Researcher: The target is a ParE-like toxin domain-containing protein from Photobacterium. Its site spans an N-terminal loop, helices and several strands, which a minibinder meets mostly with strands of its own.

Target sequence: MGRQIKIDQCNFERAFKKSLKSITQPISLRAQAIADDIRFNKVNPNKYDGKRLNINRNIITVKVGNRHRLLMTETNNEIIPWQCLTHKNYNKMYMRISHI

Starting binder: ELFVNAIPQGSSDKTLILLIEVVDVEGDEEDFAFIKVTVYFDGDDITATEKIAGDATAEIVVDEKNNTLTITVTHKGETETITVDLDGKAKNQ

The predicted pose of the binder on its target:
Amino acid sequence: MGRQIKIDQCNFERAFKKSLKSITQPISLRAQAIADDIRFNKVNPNKYDGKRLNINRNIITVKVGNRHRLLMTETNNEIIPWQCLTHKNYNKMYMRISHI
Amino acid sequence: ELFVNAIPQGSSDKTLILLIEVVDVEGDEEDFAFIKVTVYFDGDDITATEKIAGDATAEIVVDEKNNTLTITVTHKGETETITVDLDGKAKNQ
């Protein structure tokens, strides 16, 4: 049993919406649809071959096509979208987080 | 535009580890920073320490009366503030 925290989910939603604005519409629509299915329909991320990061098991990644990754986070028993990143930006993020 | 989120990384009755994610979006370029916040609980006393990867700085304010942690992140002159409610426990374990 561990301590549960609450975080303002508006920050995640704003970040996700911003990340989608720079992505072509077919990819952004698919990422949004996957995120909605997991968040609101409570579909297990495994349906979309979702993977949890070893460095933080609350972070879930889902490949969207060959060039993008949807990142979601699990908190307060919800799975909430955070970002949809190109592989380039995903690698930047991963390299930075690996030094913490 | 600066986005800041907190993701729990681990917890016990005496500690909470948070990963604070910082994303600075400028056009098609994104810059990332991360802040590892370790929160220690000793009775009613709450303290916090931080470690930073990237070009961010953080001001952390603990409100022991309300069991909240307020984190103000600065990255390249932009600031964002998040509040973490420390009062919950895991349910359905």
């Amino acid at each position: 049993m561990g301590r549960q925290i609450k975080i303002d989910q508006c920050n995640f939603e704003r970040a996700f919406k911003k990340s989608l604005k720079s992505i072509t519409q077919p990819i952004s629509l698919r990422a949004q649809a996957i995120a909605d299915d997991i968040r609101f329909n409570k579909v297990n991320p495994n349906k979309y071959d979702g993977k949890r990061l070893n460095i933080n098991r609350n972070i879930i990644t889902v490949k969207v096509g060959n060039r993008h990754r949807l990142l979601m986070t699990e908190t307060n028993n919800e799975i909430i979208p955070w970002q949809c990143l190109t592989h380039k930006n995903y690698n930047k993020m991963y390299m930075r987080i690996s030094h913490i | 535009e600066l986005f800041v989120n907190a993701i729990p990384q681990g917890s016990s009755d005496k500690t909470l580890i948070l990963l604070i994610e910082v994303v600075d979006v400028e056009g098609d370029e994104e810059d990332f920073a991360f802040i590892k916040v370790t929160v220690y609980f000793d009775g009613d006393d709450i303290t916090a320490t931080e470690k930073i990867a990237g070009d961010a700085t953080a001001e952390i304010v603990v409100d022991e009366k309300n069991n909240t942690l307020t984190i103000t992140v600065t990255h390249k002159g932009e600031t964002e503030t998040i509040t973490v409610d420390l009062d919950g426990k895991a349910k359905n374990q």

Modeller: All structures and binding outcomes here are computational estimates, and none has been measured. Each step edits the reference, meaning the best design so far.

Researcher: Binder E1, on the first strand, forms a salt bridge with target K18. Would E1W be a step backward?

Modeller: Yes, predicted binding worsens greatly, and no reliable pose emerges. Tryptophan cannot supply the negative charge that probably helps secure this end.

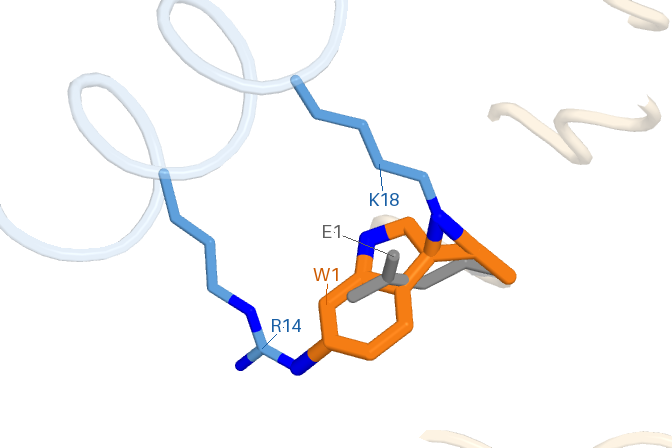
E1W near target R14 and K18, with the old side chain gray, the new one orange and target residues blue. The close-ups each come from a single predicted structure, whose polar contacts are dashed; only those that persist from model to model count as bonds in the text.

Researcher: Binder D85, on the seventh strand, shares a backbone hydrogen bond with target K6. Does D85Q give the target a stronger partner?

Modeller: Yes, a stronger predicted partner, and it becomes the reference. The backbone bond survives while the pose shifts: binder F3, V4 and N5 gain contacts with target N11, and binder E1 loses its bridge to target K18. Removing a negative charge near target D8 may relieve repulsion.

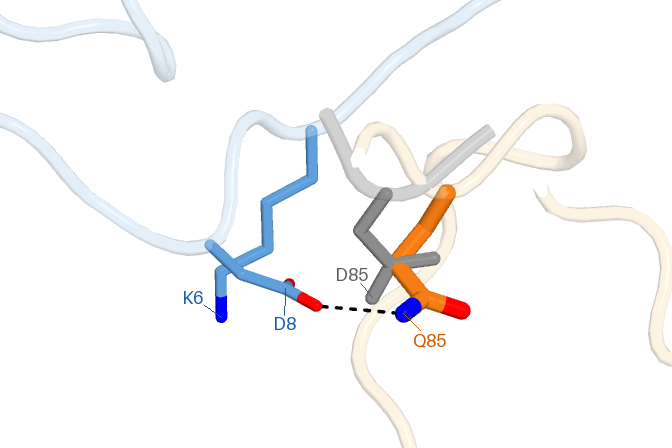
D85Q with target K6 and D8.

Researcher: Binder A6, in the first strand, rests against target I7. Is A6V likely to hurt the interaction?

Modeller: Yes, it is expected to hurt badly. Valine meets target I5 instead, and the pose moves, costing binder N5 and P8 hydrogen bonds. The spot may be too tight for a branched side chain.

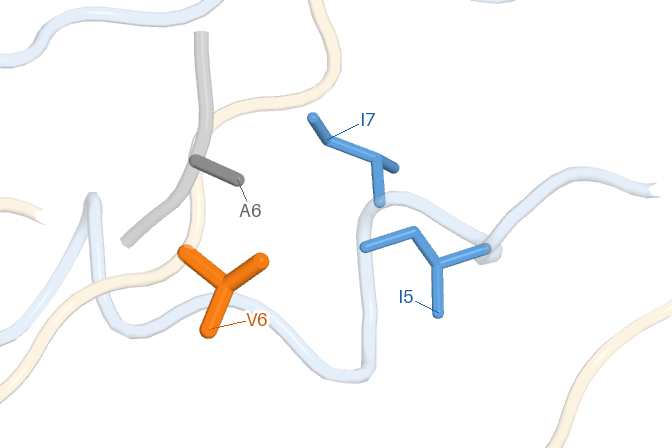
A6V with target I5 and I7.

Researcher: At that same alanine beside target I7, is A6P better, worse or the same as the reference?

Modeller: Far worse in the prediction, with no dependable pose. Proline is bulkier than alanine and lacks a backbone NH, so it probably distorts the strand.

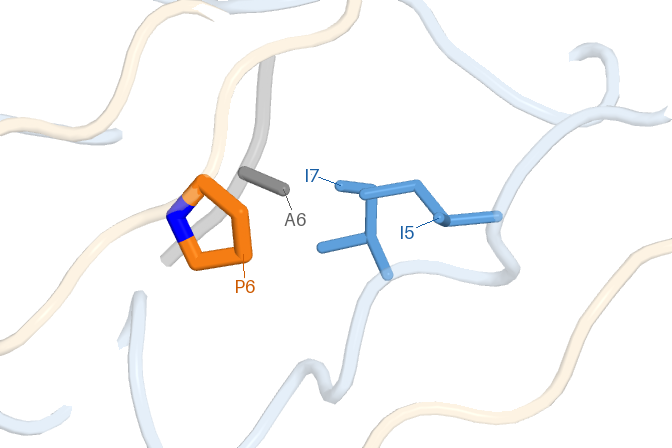
A6P with target I5 and I7.

Researcher: Further along, binder Q9 hydrogen-bonds to the backbone of target I55 and lies against N56. Is Q9I an upgrade?

Modeller: No, a large predicted downgrade. Isoleucine touches target I100 in a shifted pose, and binder V4 and N5 lose hydrogen bonds. Glutamine's amide likely helps hold the strand in place.

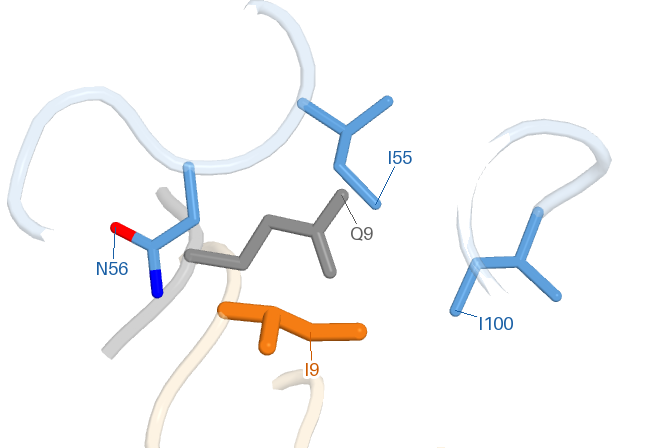
Q9I with target I55, N56 and I100.

Researcher: Binder F41, on the third strand, leans on target R3. Would F41M set the binder back?

Modeller: Yes, modelled binding falls sharply, and the placement becomes uncertain. A flat aromatic ring may support arginine in a way flexible methionine cannot.

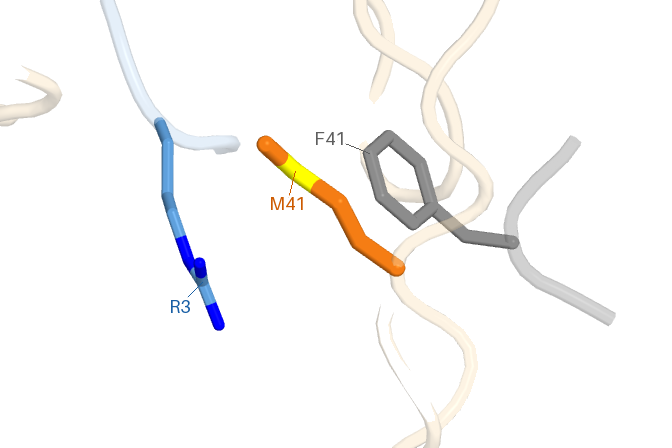
F41M with target R3.

Researcher: Binder G27, in a loop, hydrogen-bonds through its backbone to target K18. Does G27I make a stronger partner?

Modeller: No, a much weaker one, as computed. The pose shifts, and isoleucine finds no lasting contact. The loop may need a backbone shape that glycine adopts most easily.

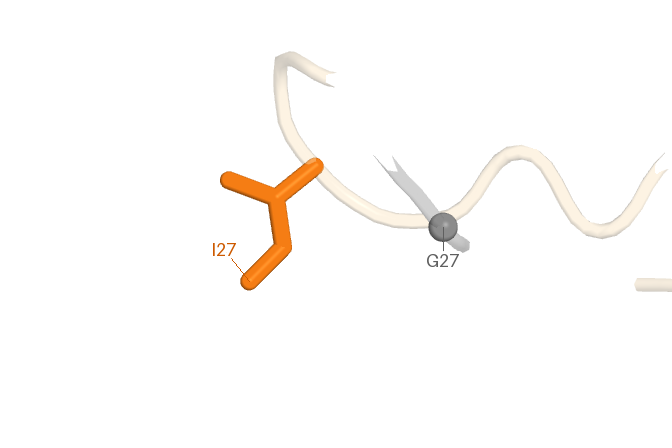
G27I, with the old binder laid onto the new pose and no target residue close enough to draw.

Researcher: Binder S11, on the first strand, hydrogen-bonds to the backbone of target R3. Is S11Y likely to do harm?

Modeller: Yes, considerable harm is predicted. Tyrosine only grazes target R3, and binder F41 loses its contact with that arginine. The ring probably carries the hydroxyl too far out to replace serine's bond.

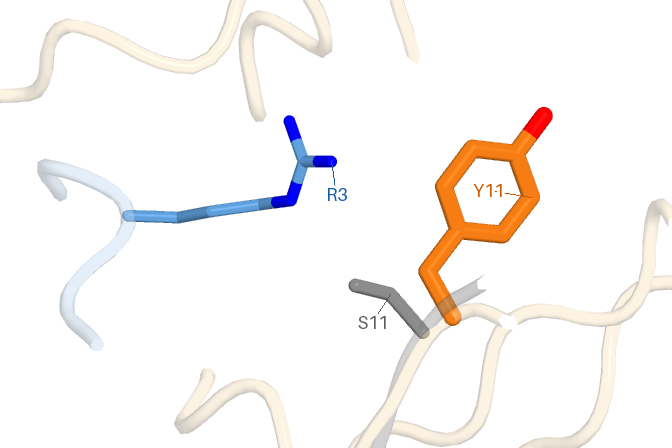
S11Y with target R3, the old binder laid onto the new pose.

Researcher: Binder V84, on the seventh strand, nestles against target I5 and I7. How does V84S compare with the reference?

Modeller: Its predicted binding is far worse, with no trustworthy pose. Small, polar serine is presumably a poor cover for two isoleucines.

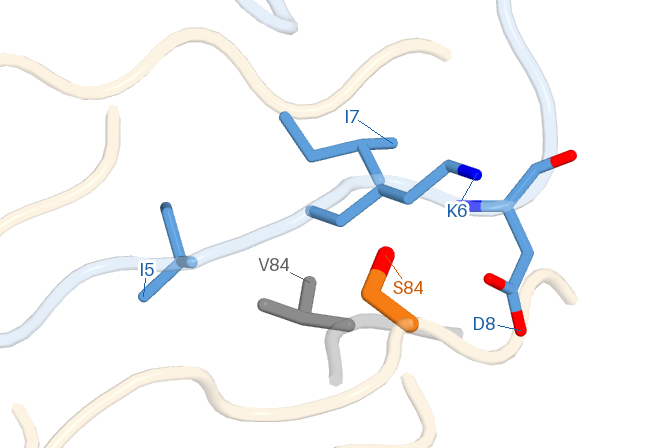
V84S laid onto the earlier design's pose, with target I5, K6, I7 and D8.

Researcher: Binder V23, on the second strand, touches target K18. Is V23W an upgrade?

Modeller: No, a steep computed downgrade. Tryptophan reaches target Q83, but binder N5 and G27 lose hydrogen bonds, and binder A6 parts from target I7. Its bulk may pry the surfaces apart.

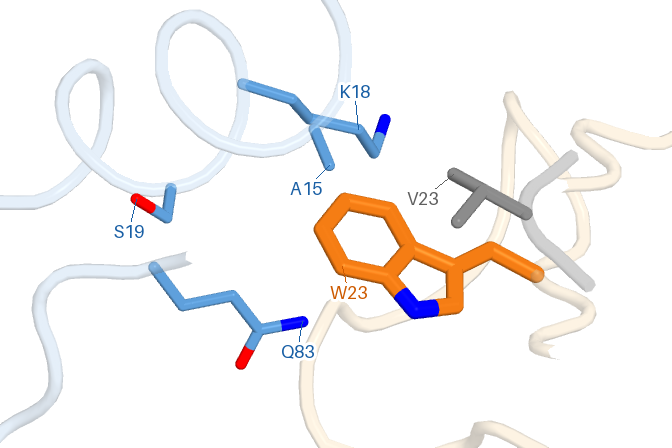
V23W with target A15, K18, S19 and Q83.

Researcher: Binder I82, on the seventh strand, has no persistent contact with the target. Would I82S be a step backward?

Modeller: Yes, expected binding drops a long way, and no pose is convincing. The contacts don't explain this, though isoleucine may support the binder's own fold.

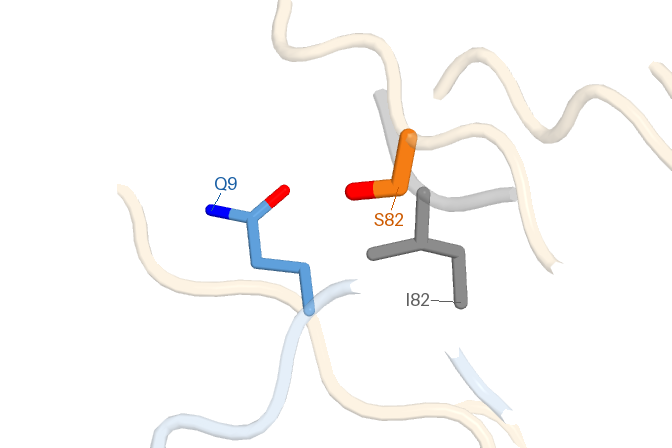
I82S laid onto the earlier design's pose, with target Q9.

Researcher: Back at binder S11, with its bond to the backbone of target R3, does S11F offer a stronger partner?

Modeller: No, a far weaker one is predicted, without a settled pose. Together with tyrosine, this suggests that the position needs a small hydrogen-bonding side chain.

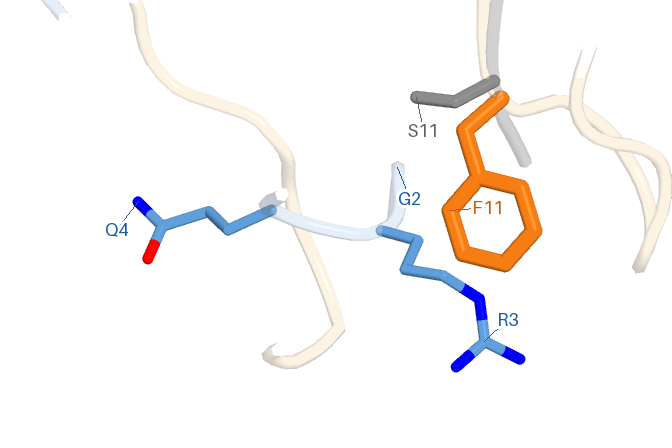
S11F laid onto the earlier design's pose, with target G2, R3 and Q4.

Researcher: Binder P8, in the first strand, sits against target I5, I7 and T75, and its backbone bonds to target N56 and N58. Is P8H likely to hurt?

Modeller: Yes, the modelled interaction weakens. Of those partners, histidine keeps only I5 and N58. New contacts elsewhere, including binder I7 with target I59, apparently don't make up for proline's compact fit.

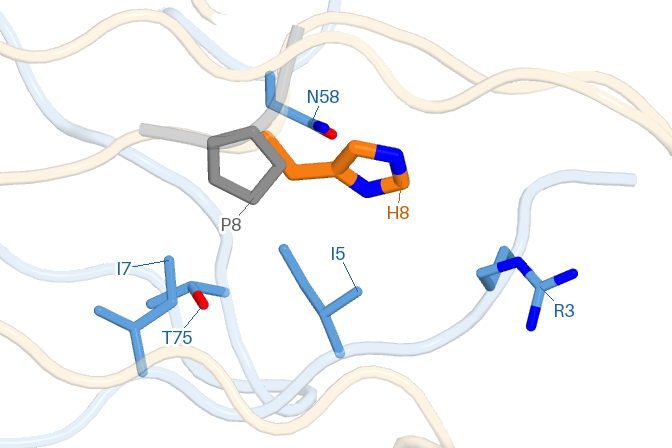
P8H with target R3, I5, I7, N58 and T75.

Researcher: Binder E21, on the second strand, hydrogen-bonds to target W82 and Q83 and lies against that tryptophan. Is E21H better, worse or the same?

Modeller: Much worse, by prediction. Histidine still touches target W82 but makes neither bond, and binder E1 loses its salt bridge to target R14. A rigid, partly polar ring may fit this spot poorly.

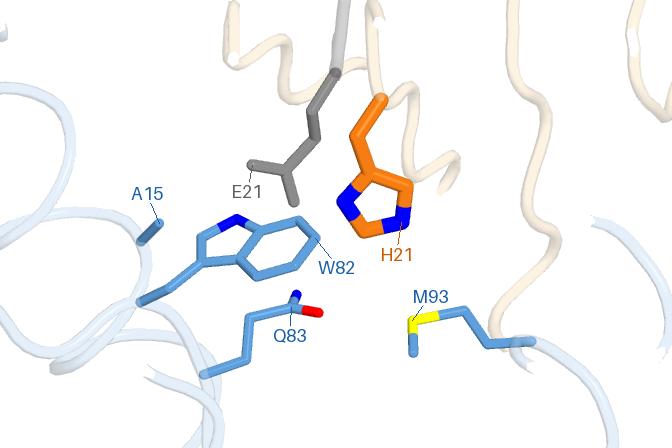
E21H with target A15, W82, Q83 and M93.

Researcher: Returning to binder G27, whose backbone bonds to target K18, is G27A an upgrade?

Modeller: No, a major downgrade is computed. The backbone bond remains, and binder D13 and L19 gain contacts, while binder P8 parts from target I7. These changes hardly explain such a loss. Since both alanine and isoleucine fare badly, the loop probably depends on glycine's backbone freedom.

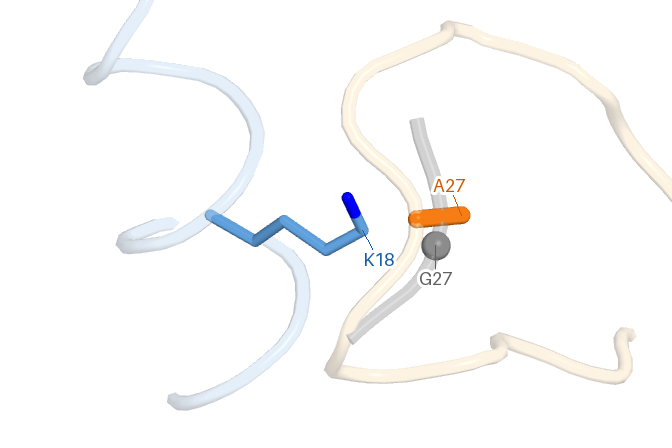
G27A with target K18.

Researcher: Returning to binder E21, bonded to target W82 and Q83, would E21L be a step backward?

Modeller: No, a large predicted step forward, and the new reference. Leucine settles against target F12 and W82. The pose shifts, restoring contacts of binder E1 and F3 with target K18, and of binder I7 with target I59, while some others lapse. This aromatic patch seems to reward a well-fitting nonpolar side chain more than hydrogen bonds, and histidine may have offered neither.

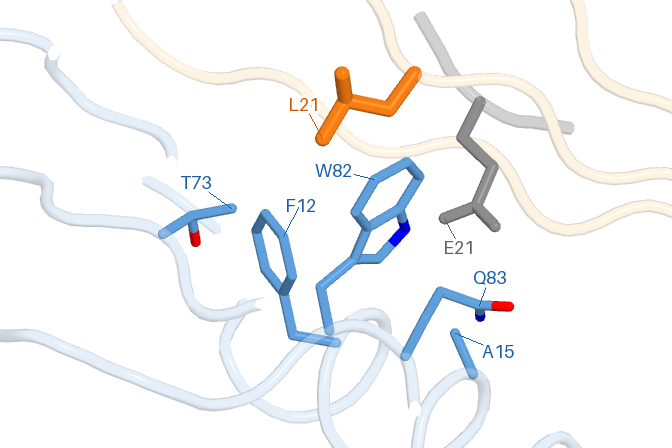
E21L with target F12, A15, T73, W82 and Q83.

Researcher: Which design is best overall?

Modeller: The one carrying D85Q/E21L. It is predicted to bind far better than the starting binder, with a confidently modelled interface.

Final binder: ELFVNAIPQGSSDKTLILLILVVDVEGDEEDFAFIKVTVYFDGDDITATEKIAGDATAEIVVDEKNNTLTITVTHKGETETITVQLDGKAKNQ

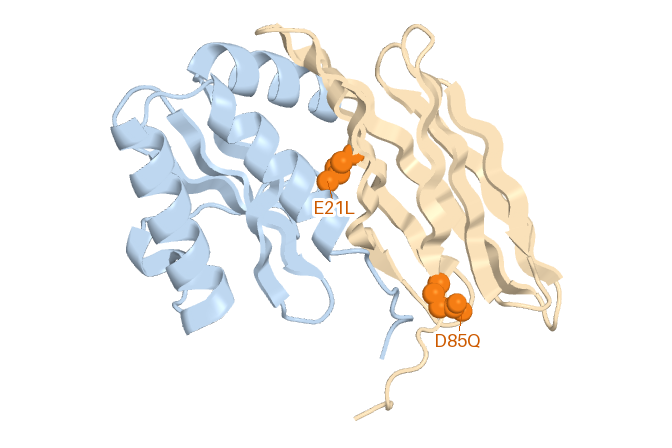
The whole final complex, with the target pale blue, the binder pale orange and the D85Q/E21L side chains as orange spheres.

Researcher: What does this target want from a binder?

Modeller: The predictions favor nonpolar side chains sized to its hydrophobic patches: binder L21 against target F12 and W82, and binder P8 and V84 against target I5. Binder F32 and F34 also cover the helix around target M93, though neither was edited.

Around those patches, they favor acidic binder E1 beside target R14 and K18, hydrogen bonds from binder Q9 and S11 to the target's backbone, and aromatic binder F41 against target R3. Neutral glutamine is preferred to aspartate at binder position 85.

They argue against extra bulk at binder positions 6, 8, 11 and 23, against serine at 82 or 84, against histidine at 21, and against replacing the glycine at 27.